A binder for the transcriptional repressor NrdR from Candidatus Berkelbacteria faces a problem of mixed chemistry. The site is a largely helical surface on which nonpolar side chains lie among acidic and basic ones. Covering the former is favorable, but shielding a charge from water is costly unless it gains a partner. All structures and binding effects described here are computed, and none has been measured.

The target sequence is: MSLRRNMICPRCRKTTYVIDSRDIDCDAIRRRRECSACSYRFTTYERIEPIKLTVVKKDGTKQPYQREKIIHGILRAVEKSKVDRHQVEQLTDAIEQDLLACDIHEISTQKIGSIVLRYLCKVDDVACLRFSSVYKEFTTLKSFEKEMSKLQGKKQGVR

The starting design, a 93-residue minibinder, is: GSPMEELIRILLRVEIWLKAKGYSMEQILLIVKDVTAALAPFVGEKKAKLILTILTEFFKEEWDKIDTSKPLDELVEKYFKKFMGYGAKRGLN

The two are predicted to dock like this:
């Protein structure tokens, strides 16, 4: 990596230095910079590179991974629950760390749904049920009832 | 059971379970609407909407009577039998 390349002035292409740095959210840094030669000031933002992953839909079409779709799906499932937006973002962060750890290039929507479900069921049984009802393409009503019984626990004599 | 009867049992189980967990009637009805929409293909959209409409009124009327200290399976069967009589009078068949 030619990573020792300091930010050069966009105006005169000479070296610059940082005069101020501030954290924006938990994963971005705003830096105010000044040119050593012409005193021009500008701002740069430093962010983590987005996940590069292809999502394969059931019909075989491919789309790039979008964090916003994960957040939207979870937000719908937790609507009017105790889980707030901040917790949803934390859940999404954990899900993305799992996706990165798999070191894969492609993933099915079903597999992503299963991963989301695993995390969601740890924090809210109702949200787990709502998400499951949409993403777990059940083939029979009995298979849905079986999944619901797992959420309700074994002590109900489901057998 | 018929797909209609299976759906009714599932929805009653969701409602009673959530009442036992302390959810409000309003929260439960929103969740049941979502579950019904997801399961509607198994009974047909028209039938699912009819079931939801009648079951919503039934649950509102029975809300104060449901003793959630009793076993869930027992409550589901009790209220299923009661609902089938209630629904028959209101066009469910």
């Amino acid at each position: 990596m030619s990573l020792r390349r300091n930010m050069i002035c966009p105006r005169c292409r000479k070296t610059t230095y940082v005069i101020d740095s501030r954290d924006i959210d938990c994963d971005a840094i705003r830096r105010r910079r000044e040119c050593s030669a012409c005193s021009y000031r500008f701002t740069t933002y430093e962010r983590i590179e987005p996940i590069k992953l292809t999502v394969v839909k059931k019909d075989g079409t491919k789309q790039p991974y979008q964090r916003e779709k994960i957040i939207h799906g979870i937000l719908r499932a937790v609507e009017k629950s105790k889980v707030d937006r901040h917790q949803v973002e934390q859940l999404t962060d954990a899900i993305e760390q799992d996706l990165l750890a798999c070191d894969i290039h492609e993933i099915s929507t079903q597999k992503i749904g299963s991963i989301v479900l695993r995390y969601l069921c740890k924090v809210d049984d109702v949200a787990c049920l709502r998400f499951s009802s949409v993403y777990k393409e059940f083939t029979t009503l009995k298979s849905f009832e079986k999944e619901m019984s797992k959420l309700q626990g074994k002590k109900q004599g489901v057998r | 059971g018929s797909p209609m009867e299976e759906l009714i049992r599932i929805l009653l189980r969701v409602e009673i379970w959530l009442k036992a967990k302390g959810y409000s009637m309003e929260q439960i009805l929103l969740i049941v609407k979502d579950v019904t929409a997801a399961l509607a293909p198994f009974v047909g959209e028209k039938k699912a909407k009819l079931i939801l409409t009648i079951l919503t009124e039934f649950f509102k009327e029975e809300w104060d009577k449901i003793d959630t200290s009793k076993p869930l399976d027992e409550l589901v069967e009790k209220y299923f039998k009661k609902f089938m009589g209630y629904g028959a009078k209101r066009g469910l068949n």

The binder's first helix lays I10, V14 and W17 along a patch that includes target L129, L141, F144, M148 and L151. Its second helix adds V35, L39 and F42. Binder K21 and D34 form salt bridges with target D125 and R130, respectively. Each step modifies the best design so far, the incumbent, and is compared with it. Substitutions always refer to the binder.

Step 1 combines K21R and L72F, and predicted binding is about the same. Arginine keeps the first helix's salt bridge to target D125, while phenylalanine in the fourth helix rests against target Q152 as leucine did. Both preserve the original chemical role, although binder I10 and R13 lose their packing on target M148 and Q152. The starting design remains the incumbent.

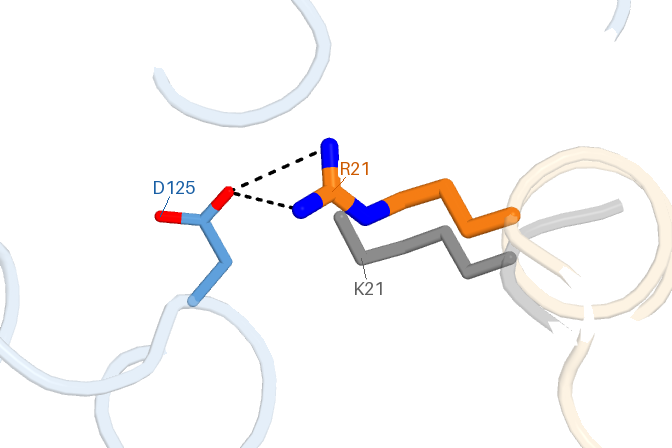
K21R beside target D125, with the old side chain in gray, the new one in orange and target residues in blue. Each close-up shows one of several predicted models, with close polar atoms joined by dashes; the text goes by what most predictions agree on, which may be fewer bonds.

Step 2 makes E6R and W17F, and the variant comes out behind in the prediction. In the incumbent, E6 touches target L141 and W17 spans target D125, L151 and Q152. The variant cannot be placed reliably, so its contacts are unknown. A smaller ring may cover too little surface, but the charge reversal could also be responsible. Neither substitution is kept.

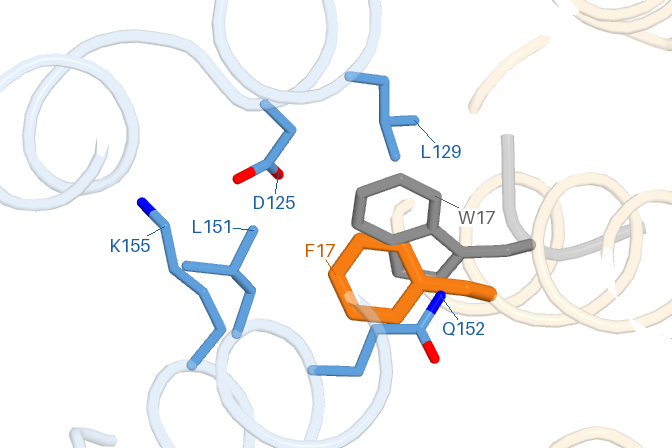
W17F with target D125, L129, L151, Q152 and K155.

In step 3, V35E, the modelled interface deteriorates. Valine in the second helix lies against target F144, whereas the glutamate variant has no dependable bound arrangement. The likely cause is the cost of stripping water from a carboxylate in nonpolar surroundings. Valine stays.

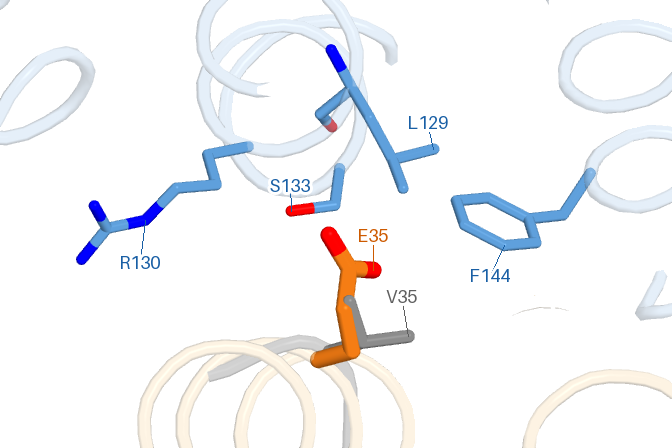
V35E, overlaid on the incumbent's pose, with target L129, R130, S133 and F144.

Step 4 pairs W17Q with Y23F and is predicted to bind more weakly. Glutamine replaces the broad indole ring with a flexible polar side chain. Phenylalanine removes the hydroxyl from a loop residue that contacts target V126. No trustworthy complex emerges and the effects cannot be separated, so both are dropped.

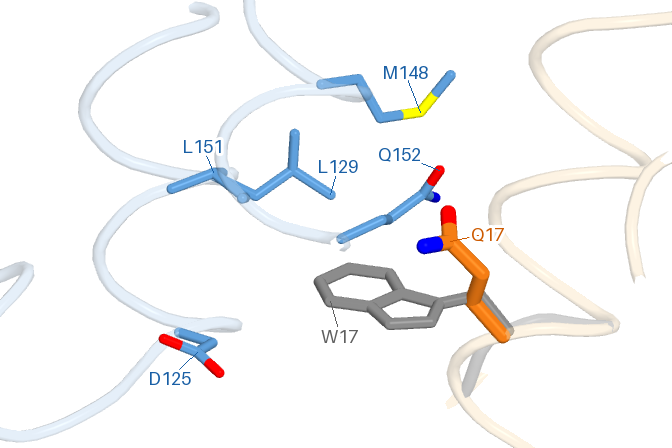
W17Q, overlaid on the incumbent's pose, with target D125, L129, M148, L151 and Q152.

With K21Y and I31F in step 5, the prediction hardly moves. Tyrosine trades the salt bridge to target D125 for packing on V126. Phenylalanine in the second helix reaches beyond target V126 to L129 and R130. Elsewhere, binder Q27 meets target K80 and binder D34 pairs with target R76, but binder I10, V14 and W17 lose some packing. Gains and losses may cancel, and the incumbent stands.

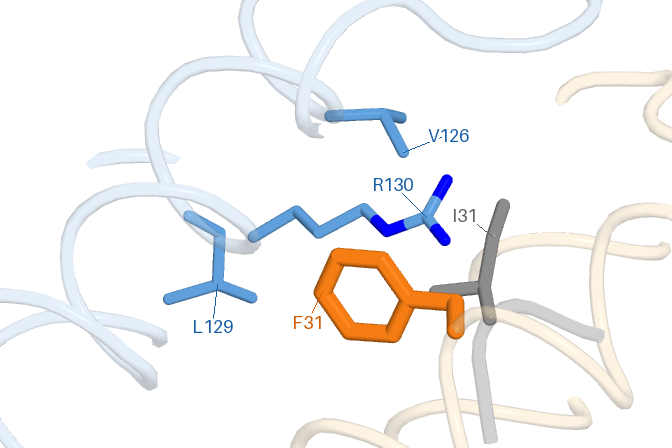
I31F with target V126, L129 and R130.

Step 6, I10L, leaves the modelled interaction essentially unchanged. Leucine retains target L141, F144 and E145 but no longer reaches M148. This first-helix position appears to tolerate either branching pattern, and isoleucine is retained.

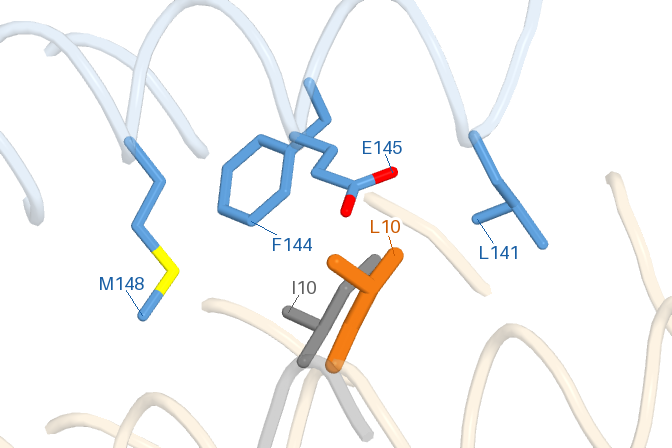
I10L among target L141, F144, E145 and M148.

Step 7 introduces E6Q and V35I, and the modelled interface improves. Glutamine touches target L141 as glutamate did. Isoleucine, one carbon larger than valine, keeps target F144 and also reaches L129, while binder V14 and I31 lose contact with target L129 and V126, respectively. Fuller nonpolar packing at position 35 is a plausible explanation, though this step alone cannot assign credit. Both substitutions enter the new incumbent.

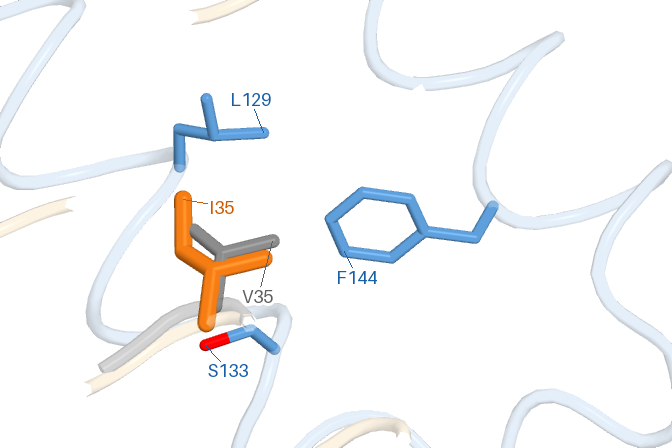
V35I with target L129, S133 and F144.

Step 8 makes R9K and W17L, and the modelled interaction gets weaker. Binder R9 has no persistent contact with the target, whereas W17 lies against target D125, V126 and Q152 in this incumbent. The variant's placement is uncertain. Loss of the large ring is the more natural suspect, but an effect of the lysine is not excluded. The pair is discarded.

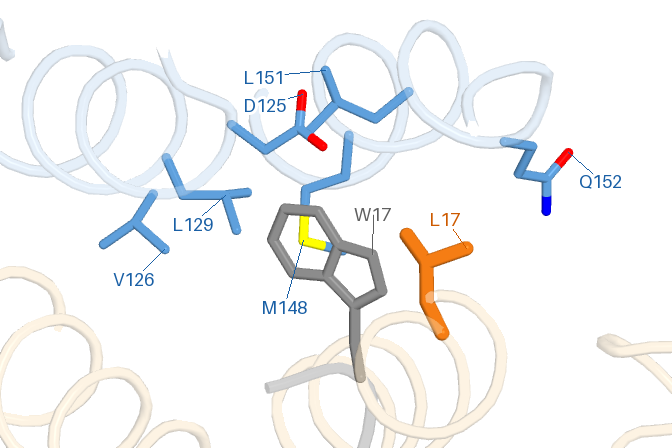
W17L with target D125, V126, L129, M148, L151 and Q152.

In step 9, A38L with L39M comes out behind in the prediction. In the incumbent's second helix, A38 sits against target S133, and L39 against target L141 and F144. The variant gives no reliable geometry to inspect. Leucine may crowd a space suited to alanine, or flexible methionine may pack less well. Neither is carried forward.

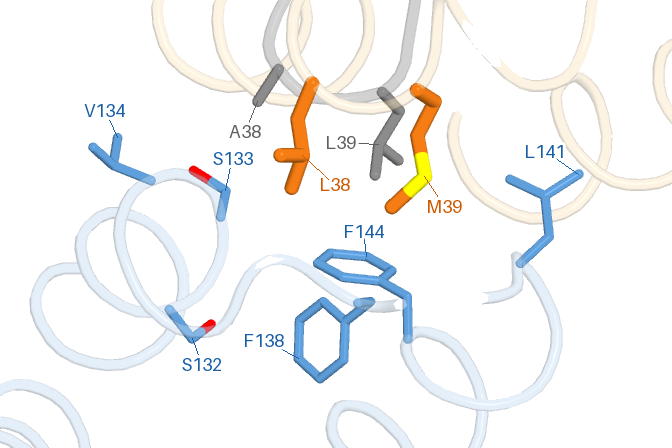
A38L and L39M with target S132, S133, V134, F138, L141 and F144.

Step 10 combines P3I and F42L, and the design is predicted to bind more tightly. Proline near the start of the first helix only grazes target L141, but isoleucine packs against it. Leucine at position 42 preserves the contacts with target T139, T140 and L141, and binder W17 regains target L151. Better enclosure of target L141 may explain the gain, although neither substitution is tested alone. This variant becomes the incumbent.

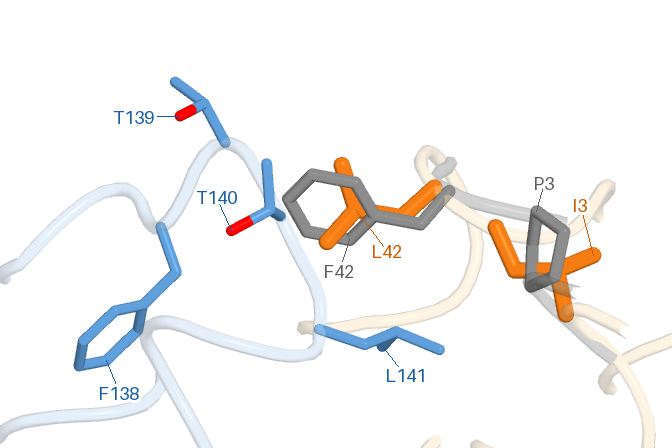
P3I and F42L with target F138, T139, T140 and L141.

Step 11 is I31A, and the modelled interaction gets much stronger. Isoleucine was packed against target V126 and R130, which alanine scarcely reaches. The gains appear elsewhere: binder Y23 now hydrogen-bonds to the side chain and backbone of target D125, and binder V14 takes over from I10 against target M148. Removing bulk may let the neighboring loop settle into a better position. Size alone is not a complete explanation, since the larger phenylalanine was tolerated alongside K21Y. Alanine is adopted.

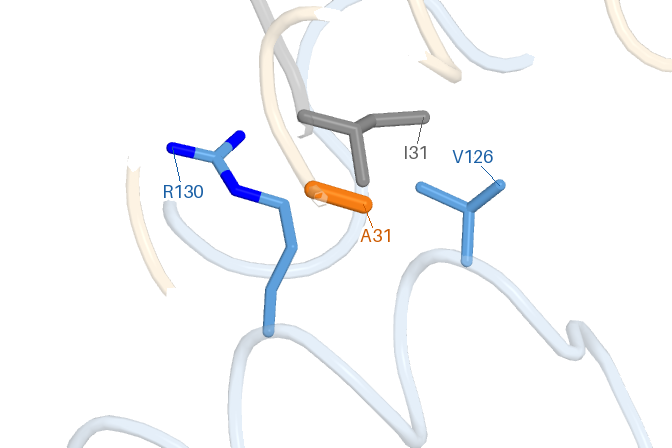
I31A beside target V126 and R130.

With I3W and L39S in step 12, the modelled interface deteriorates. Tryptophan still contacts target L141, but serine loses target F144 and only brushes L141. Binder L7 gains contact with that leucine, while binder V43 leaves it and binder I35 leaves target L129. The small polar serine probably leaves the nonpolar patch poorly covered, though tryptophan may contribute. The incumbent is unchanged.

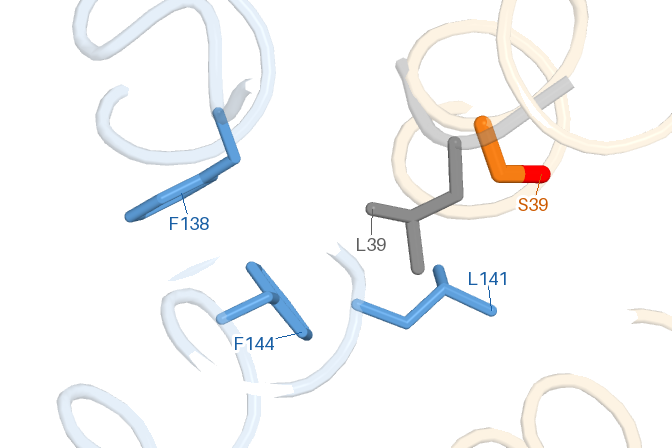
L39S with target F138, L141 and F144.

Step 13, I35H, is predicted to bind far more weakly. Histidine keeps target L129 and F144, adds S133, and even hydrogen-bonds to the L129 backbone. However, binder I3, D34 and A38 lose their packing on target L141, R130 and S133, respectively. As with glutamate here, burying a polar group probably costs more than it returns. Isoleucine stays.

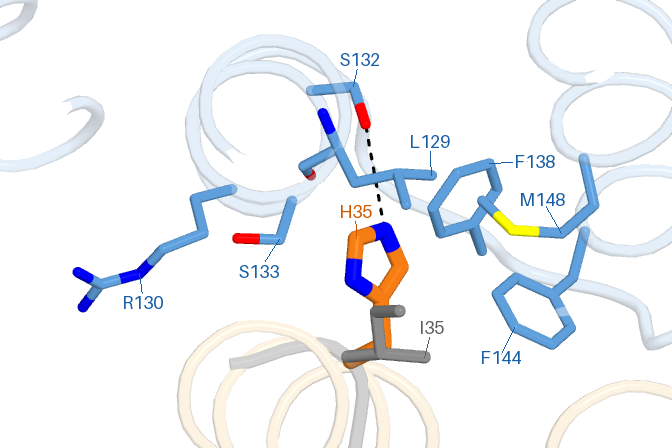
I35H with target L129, R130, S132, S133, F138, F144 and M148.

Step 14, the reversion Q6E, comes out about level in the prediction. Packing on target L141 persists, while a hydrogen bond to target E145 gives way to a close approach of like charges. That this matters so little suggests V35I supplied most of the gain in step 7, although the background has since changed. Glutamine is retained.

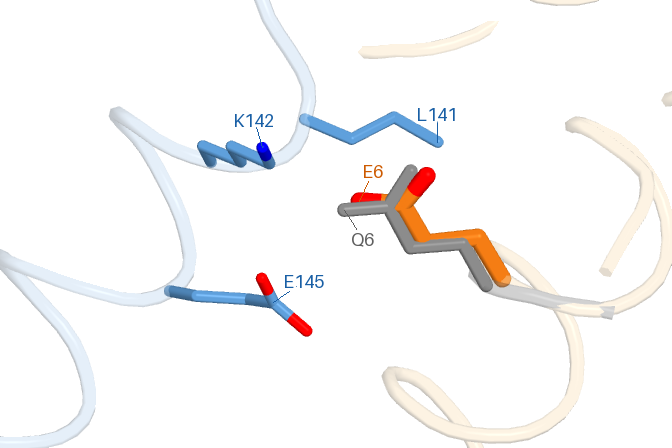
Q6E with target L141, K142 and E145.

Step 15 makes W17I and L30A, and the modelled interface deteriorates sharply. Tryptophan covered target D125, M148, L151 and Q152, whereas isoleucine reaches only L151. In the second helix, alanine keeps target R130 but gives up E79 and K80. New hydrogen bonds form elsewhere, yet binder Y23 loses its bond to the target D125 side chain. Both substitutions remove packing, so either could drive the decline, and neither is kept.

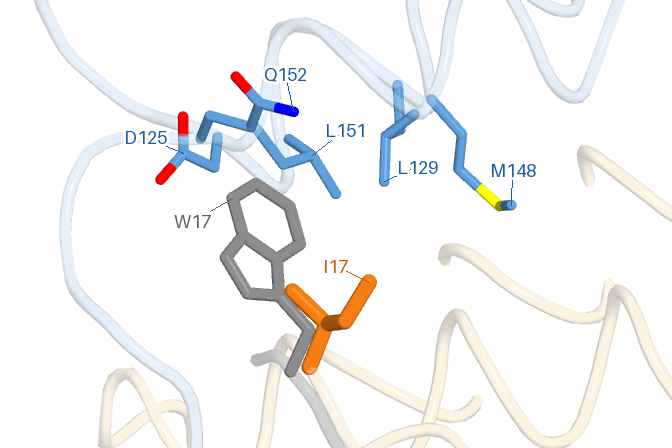
W17I with target D125, L129, M148, L151 and Q152.

The best design is therefore the incumbent from step 11, carrying P3I, E6Q, I31A, V35I and F42L. Its interface is modelled with confidence, and it comes out far ahead of the start in the prediction.

Its sequence is: GSIMEQLIRILLRVEIWLKAKGYSMEQILLAVKDITAALAPLVGEKKAKLILTILTEFFKEEWDKIDTSKPLDELVEKYFKKFMGYGAKRGLN

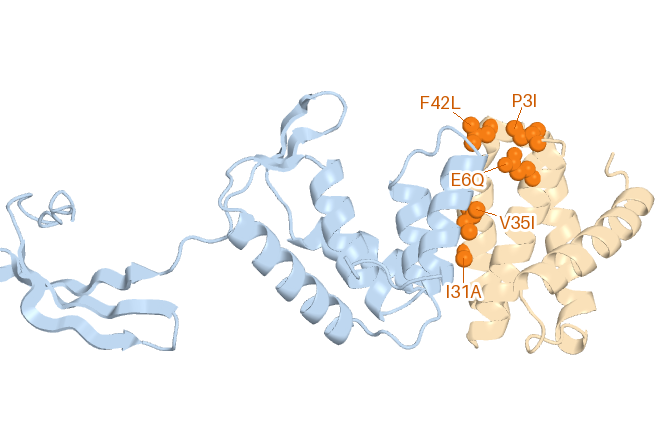
The final complex, with the target in pale blue, the binder in pale orange and side chains that differ from the start as orange spheres.

For this target, the predictions favor a nonpolar center in which binder I10, I35 and L39 cover target F144, with I35 extending to target L129 and binder I3 and L42 helping to surround target L141. They favor tryptophan at position 17, since every variant lacking it falls behind, although each also carries another substitution. Alanine is preferred at position 31, apparently because it lets binder Y23 hydrogen-bond to target D125.

At the rim, the favored design matches charges, setting binder K21 against target D125, binder E26 against target K80, and binder D34 against target R76 and R130. Binder position 6 accepts glutamine or glutamate, and position 10 accepts isoleucine or leucine. The predictions argue most directly against polar or charged side chains at position 35. On the weaker evidence of paired substitutions, they also discourage shrinking positions 17, 30 or 39 and enlarging position 38.